Changing a nanobody's interface with an antibiotic biosynthesis monooxygenase

The starting design is a 112-residue nanobody that sits against a helical surface of its target, an antibiotic biosynthesis monooxygenase from the PVC group.

Target sequence: MICMNIILTVQEDHKIEVVRDLLCEAMRKSRNEPGCERFDVYQSQSNPNEFTMIEHWSSQEALDAHRQAEAYTTIYKPQVIPLVERVGHPVMLLD

Starting nanobody: EVQLVESGGGLVQAGGSLRLSCVASGITGGLKSVAWYRQPPGNERDWVATILKRYILYADSVKGRFTVSRDNAKNTLYLQMNSLEPEDTATYYCWDMQRGIWGQGTLVTVSS

The predicted pose of the binder on its target:
């Protein structure tokens, strides 16, 4: 299982709402992709311009396919990425 | 069944203008999250503009030249393209983001 924690910080406050709505659409579509085991997006209540994406993929092949899928190529990369600063962390789920 | 149909494409000289339309049928609840994309010949599909509720976003390459608008009474999305350049030559598609449905496209050719 491949786990990714991604932090997005919206650069301009007037863009927070549109980024939130774009991320909701991308999340909903990504959950239907083969090998997606978890895809959740959280907005920080203490810092509303900050979003966290929690992603679980069954394999590296599933994650690679996600980066070629419609949610990534039509929404996330062209519309969200230019509006945010992004920090991505490959992580290990602790039990 | 939801369908999107683009129209208004054609041949235009550089510096000219065109207005594209995308008419939706079979929808309920209106066109809330809709976008224009374009696919230049032999290239990948590129994002052009989005209407998301009350927000409008443009790709940097078209800002100031293209204007997107929506008429909810007619279930129609528009793209006004001004100051057209040969690099704007592409098949233009509308996309309903929520429903994941693409139109069939309309070809715009900009000659020098």
């Amino acid at each position: 299982m491949i786990c990714m924690n991604i932090i997005l910080t919206v650069q301009e406050d007037h863009k927070i709402e549109v980024v939130r709505d774009l991320l909701c659409e991308a999340m909903r579509k990504s959950r239907n992709e083969p090998g997606c085991e978890r895809f959740d997006v959280y907005q920080s209540q203490s810092n509303p311009n900050e979003f966290t994406m929690i992603e679980h993929w069954s394999s590296q092949e599933a994650l690679d396919a996600h980066r070629q899928a419609e949610a990534y190529t039509t929404i996330y990369k062209p519309q969200v990425i230019p509006l945010v600063e992004r920090v991505g962390h490959p992580v290990m789920l602790l039990d | 069944e939801v369908q999107l149909v683009e129209s208004g494409g054609g041949l235009v000289q550089a510096g000219g203008s065109l207005r594209l339309s995308c008419v939706a049928s079979g929808i309920t609840g209106g066109l809330k999250s809709v976008a224009w994309y374009r696919q230049p010949p032999g290239n990948e599909r590129d994002w052009v503009a989005t209407i998301l509720k009350r927000y409008i976003l443009y790709a940097d390459s078209v800002k100031g030249r293209f204007t997107v608008s929506r008429d909810n009474a007619k279930n129609t999305l528009y793209l006004q393209m001004n100051s057209l350049e040969p690099e704007d030559t592409a098949t233009y598609y509308c996309w309903d983001m929520q429903r994941g449905i693409w139109g069939q496209g309309t070809l715009v050719t900009v000659s020098s």

Numbering is sequential along each chain, with no antibody scheme. The binder's CDR2 lies along target Glu17 to Leu22, its CDR3 reaches target Glu25, Arg28, Lys29 and Ile75, and its framework meets target Glu70, Thr74, Pro78 and Gln79. All structures and outcomes here are computed rather than measured. Each variant is built from and compared with the current lead, initially this design.

Problem 1. Binder Thr50, in CDR2, hydrogen-bonds to target Gln79. What's the likely effect of T50Q?

Solution. Likely a large loss in binding, so the change is dropped. The variant cannot be placed reliably on the target. Glutamine can also form hydrogen bonds, but its longer side chain may overshoot a partner that threonine reaches comfortably.

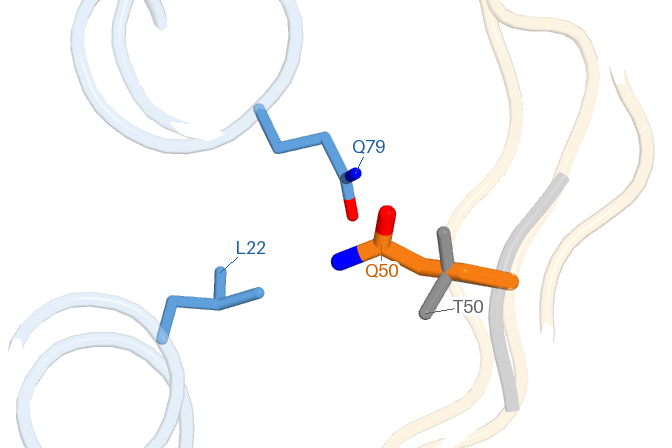
T50Q overlaid on the earlier pose, with the old side chain gray, the new one orange, and target Leu22 and Gln79 blue. Only one of the repeated predictions is pictured each time, with dashes for its possible hydrogen bonds; the text follows the consensus of the predictions, so the two can differ.

Problem 2. Binder Tyr55, in CDR2, hydrogen-bonds to target Glu17 and rests against it and Val18. Say what Y55R does to the interaction.

Solution. It is predicted to loosen the interaction greatly and is discarded. No dependable binding geometry emerges. Arginine could pair with Glu17 in principle, but a flexible, charged chain is probably a poor substitute for a ring against Val18.

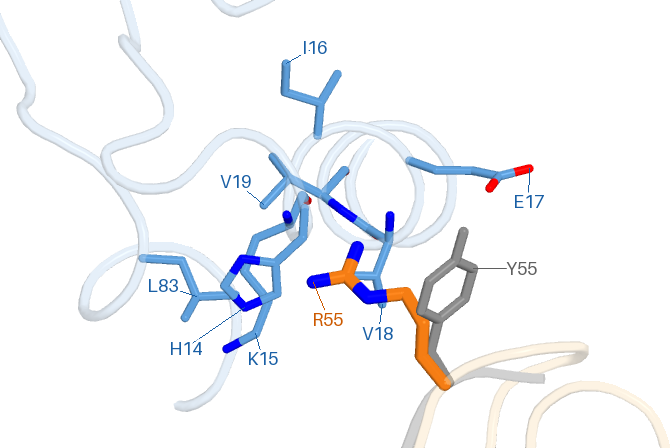
Y55R overlaid on the earlier pose, near target Glu17 and Val18.

Problem 3. Binder Met97, in CDR3, lies against target Leu22, Glu25 and Ile75, and its backbone hydrogen-bonds to Lys29. How would M97Q change engagement with the target?

Solution. Predicted engagement is about the same, and methionine stays. Gln97 keeps the Lys29 and Ile75 contacts and hydrogen-bonds to target Glu25 and Gln79, while binder Ser33 gains a bond to Glu25. These gains may be offset by lost packing, including that on Leu22 and between binder Trp95 and target Lys29.

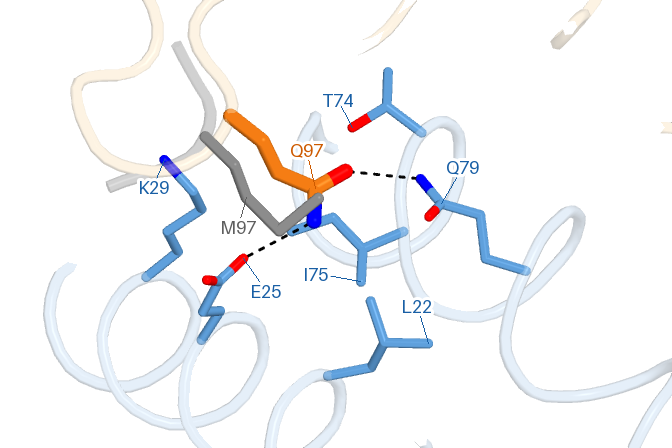
M97Q among target Leu22, Glu25, Lys29, Ile75 and Gln79.

Problem 4. Binder Trp95, in CDR3, presses against target Lys29, Glu70, Thr74 and Ile75. Would W95F hurt how the binder sticks?

Solution. Yes, it's predicted to hurt badly, so tryptophan stays. The variant's placement is uncertain. Phenylalanine is still aromatic, but its single ring probably cannot span the surface that the indole covers.

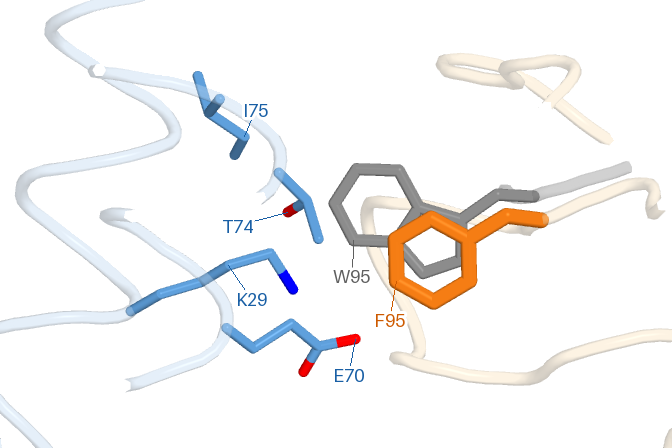
W95F beside target Lys29, Glu70, Thr74 and Ile75.

Problem 5. In the binder's CDR2, Arg54 forms a salt bridge with target Glu17, and Tyr55 contacts Glu17 and Val18. Its CDR3 Gly100 grazes target Lys29. What's the likely effect of R54K+Y55F+G100L?

Solution. Likely a large loss in binding, and none of the changes is kept. No trustworthy complex is modelled. Losing tyrosine's hydroxyl, altering the salt bridge or crowding the glycine site could each contribute.

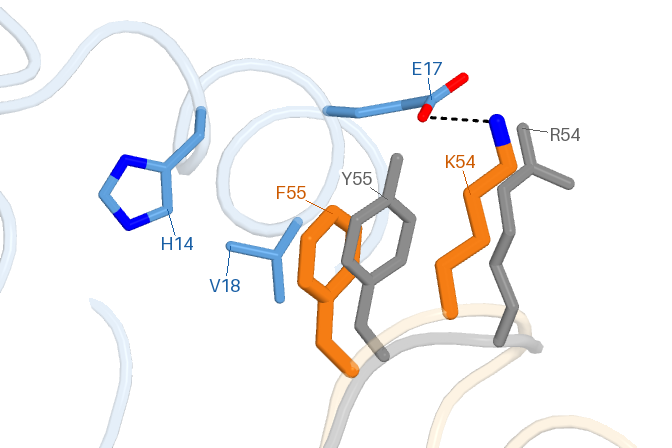
Y55F and R54K near target His14, Glu17 and Val18.

Problem 6. Binder Tyr55 still bonds to target Glu17 and leans on Val18. Say what Y55H does to the interaction.

Solution. It tightens the predicted interaction, and this variant becomes the current lead. His55 keeps the hydrogen bond to Glu17 and the packing against Glu17 and Val18. A compact polar ring can serve both roles, though the unchanged contacts do not explain the gain.

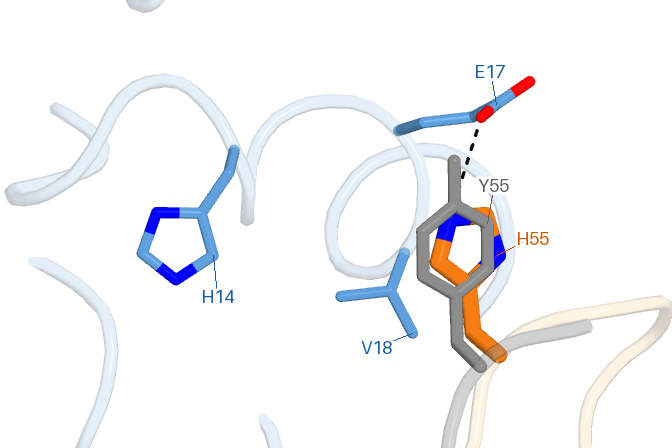
Y55H near target His14, Glu17 and Val18.

Problem 7. Binder His55 contacts target Glu17 and Val18, Met97 lies against target Leu22, Glu25 and Ile75, and the backbone of CDR3 Gln98 bonds to target Arg28. How would H55R+M97Y+Q98N change engagement?

Solution. It is expected to weaken engagement sharply, so the lead stands. The modelled arrangement is unreliable. Arginine at position 55 is a suspect, having fared poorly alone, but the other changes may share the blame.

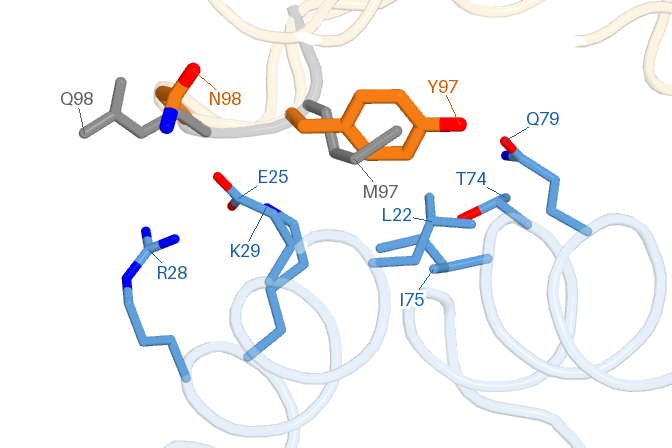
M97Y and Q98N overlaid on the earlier pose, near target Leu22, Glu25, Arg28 and Ile75.

Problem 8. In the binder's CDR2, Thr50 bonds to target Gln79, Leu52 rests on target Asp21 and Leu22, and Arg54 pairs with target Glu17. Would T50L+L52E+R54K hurt binding?

Solution. Yes, it's predicted to hurt severely, and the variant is set aside. It finds no convincing fit. Leucine cannot supply threonine's hydrogen bond, and glutamate may be repelled by Asp21, though neither effect is isolated.

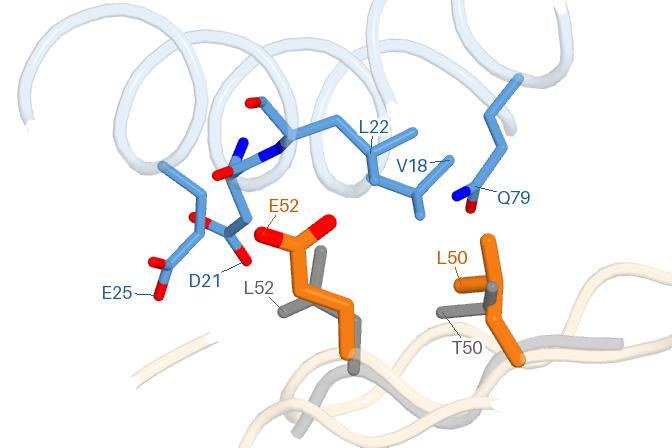
L52E and T50L overlaid on the earlier pose, near target Asp21, Leu22 and Gln79.

Problem 9. Binder Ser33, in CDR1, brushes target Glu25. In CDR2, Leu52 covers target Asp21 and Leu22, and Leu57 meets target Val18. What's the likely effect of S33A+L52G+L57F?

Solution. Likely a large loss in binding, so all three are dropped. The binder's position is unresolved. Glycine might leave a gap while phenylalanine crowds its neighbours, but their contributions cannot be separated here.

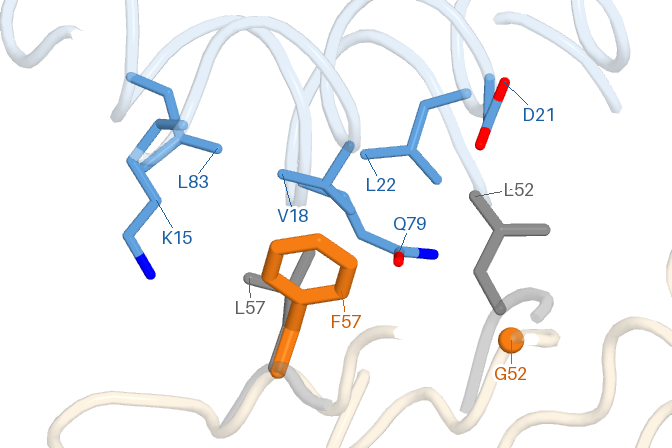
L57F and L52G overlaid on the earlier pose, near target Val18, Asp21 and Leu22.

Problem 10. Binder Leu57 makes a hydrophobic contact with target Val18. Say what L57F alone does to the interaction.

Solution. The predicted interaction is much looser, and leucine stays. Again there is no reliable placement. This change is damaging even without the other two, perhaps because a broad, rigid ring fits poorly where a branched chain sits.

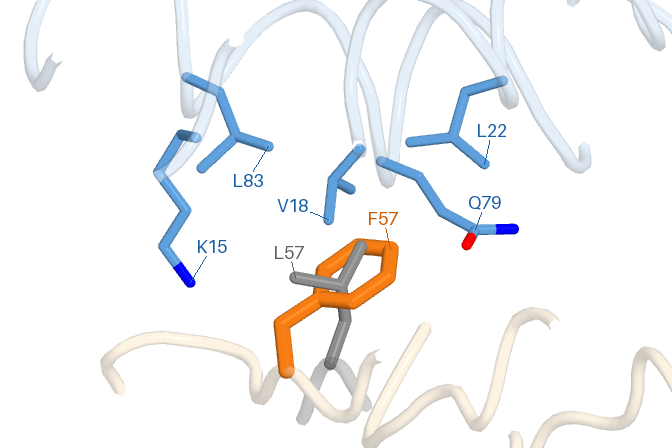
L57F among target Lys15, Val18, Leu22, Gln79 and Leu83.

Problem 11. Binder Gly100 makes only glancing contact with target Lys29 and Glu70. How would G100S change engagement?

Solution. It strengthens predicted engagement and joins Y55H in the current lead. Ser100 hydrogen-bonds to both Lys29 and Glu70. A small hydroxyl group can both accept and donate, which probably suits this pair of opposite charges.

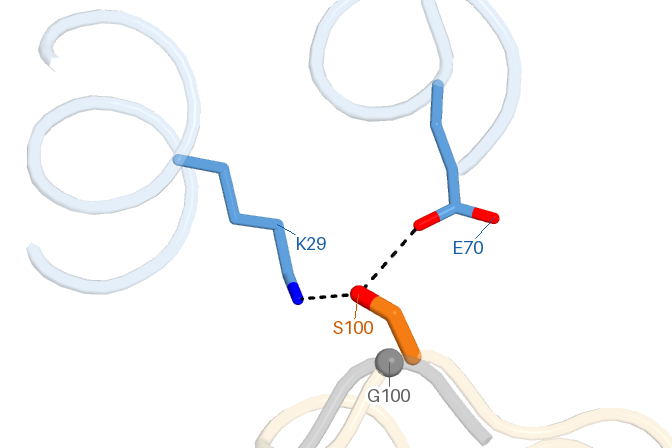
G100S beside target Lys29 and Glu70.

Problem 12. Binder Leu52 sits against target Asp21 and Leu22. Would L52A hurt how the binder sticks?

Solution. Yes, it's predicted to hurt a great deal and is not kept. Ala52 loses both contacts and only skims target Val18. A methyl group appears too short to cover this stretch of helix.

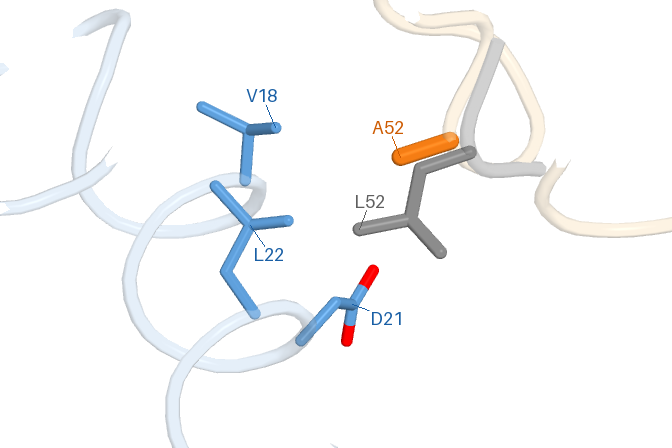
L52A near target Val18, Asp21 and Leu22.

Problem 13. Binder Thr50 bonds to target Gln79, Trp95 spans target Lys29, Glu70, Thr74 and Ile75, and Ser100 bonds to target Lys29 and Glu70. What's the likely effect of T50Q+W95Y+S100H?

Solution. Likely a large loss in binding, leaving the lead as it is. No credible arrangement emerges. T50Q could be enough, given its result alone, so little can be concluded about the other two changes.

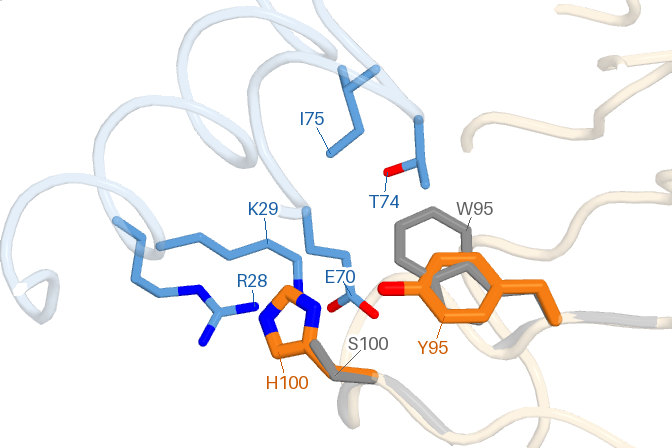
W95Y and S100H overlaid on the earlier pose, near target Lys29, Glu70, Thr74 and Ile75.

Problem 14. In the current lead, binder Gln98 only brushes target Glu25, Arg28 and Lys29. Say what Q98D does to the interaction.

Solution. Nothing notable is predicted; the interaction holds, and glutamine stays. Asp98 brings a negative charge close to Glu25. The nearby Arg28 and Lys29 may temper the repulsion, and there is little contact to lose.

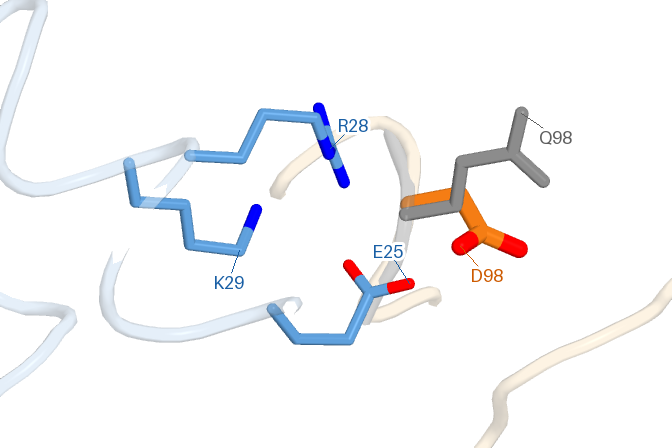
Q98D near target Glu25, Arg28 and Lys29.

Problem 15. Binder Thr50 retains its hydrogen bond to target Gln79. How would T50N change engagement?

Solution. It greatly weakens predicted engagement, so threonine stays. The complex cannot be modelled with confidence. With both amides faring poorly, polarity seems insufficient, and threonine's short, branched shape may be what positions the bond.

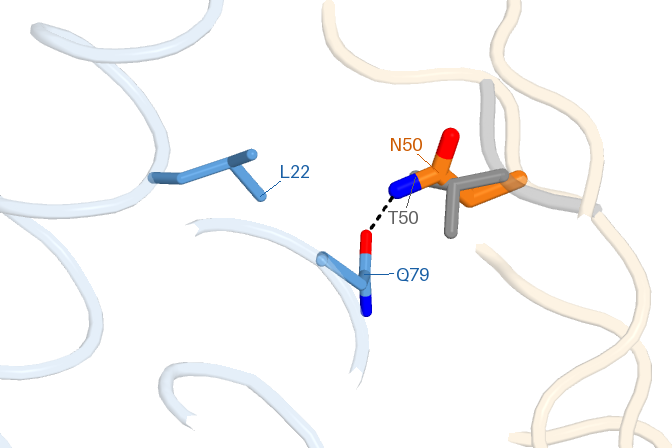
T50N near target Leu22 and Gln79.

Problem 16. Binder Val34, in CDR1, has no lasting target contact, Leu52 rests on target Asp21 and Leu22, and Gln98 grazes target Glu25, Arg28 and Lys29. Would V34M+L52I+Q98H hurt binding?

Solution. No, it's predicted to help, and all three enter the current lead. His98 lies against and hydrogen-bonds to Glu25 and Arg28, with a backbone bond to Arg28 too. Ile52 preserves leucine's contacts, and Met34 has no steady partner on the target. The new contacts suggest histidine contributes, but no variant isolates it.

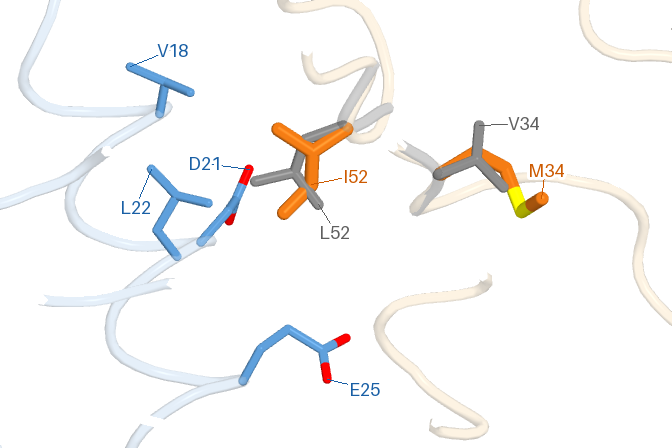
L52I and V34M, with target Val18, Asp21, Leu22 and Glu25.

Problem 17. Binder Ile52 now covers target Asp21 and Leu22. What's the likely effect of I52A?

Solution. Likely a large loss in binding, so isoleucine stays. Ala52 makes no persistent contact, and packing also disappears between binder Leu57 and target Lys15 and between binder His98 and target Glu25. Together with L52A, this suggests that bulk here helps seat the wider interface.

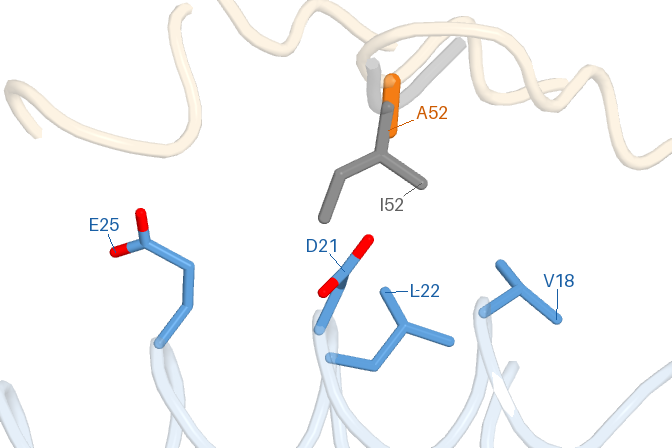
I52A near target Val18, Asp21, Leu22 and Glu25.

The best design overall is V34M+L52I+Y55H+Q98H+G100S. It is predicted to bind far better than the start, with a confidently modelled interface.

Final sequence: EVQLVESGGGLVQAGGSLRLSCVASGITGGLKSMAWYRQPPGNERDWVATIIKRHILYADSVKGRFTVSRDNAKNTLYLQMNSLEPEDTATYYCWDMHRSIWGQGTLVTVSS

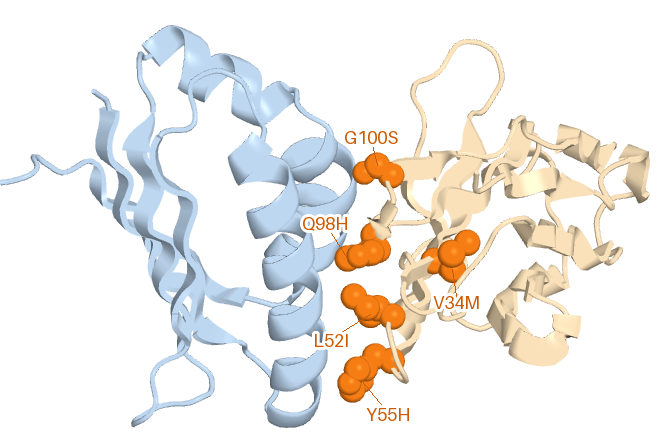
The final complex, with the target pale blue, the binder pale orange and side chains that differ from the start as orange spheres.

Against this target, the predictions favor a closely fitted CDR2. That means threonine at binder position 50 for target Gln79, a branched hydrophobic chain at 52 for Asp21 and Leu22, histidine's polar ring at 55 for Glu17 and Val18, and leucine at 57 for Lys15, Val18 and Leu83.

In CDR3, they favor the broad ring of Trp95 and a small hydrogen-bonding serine at 100, both facing target Lys29 and Glu70. Position 97 accepts methionine or glutamine, and histidine at 98 engages target Glu25 and Arg28, though its separate benefit is unknown. The binder's framework aromatics Tyr37, Trp47 and Trp102 also carry the modelled interface, as does the salt bridge from its Lys53 to target Asp21, but none of these is varied.

The predictions argue against amides at 50, alanine at 52, arginine at 55, and phenylalanine at 57 or 95. Overall, they favor preserving the existing packing while adding hydrogen bonds where contact is slight.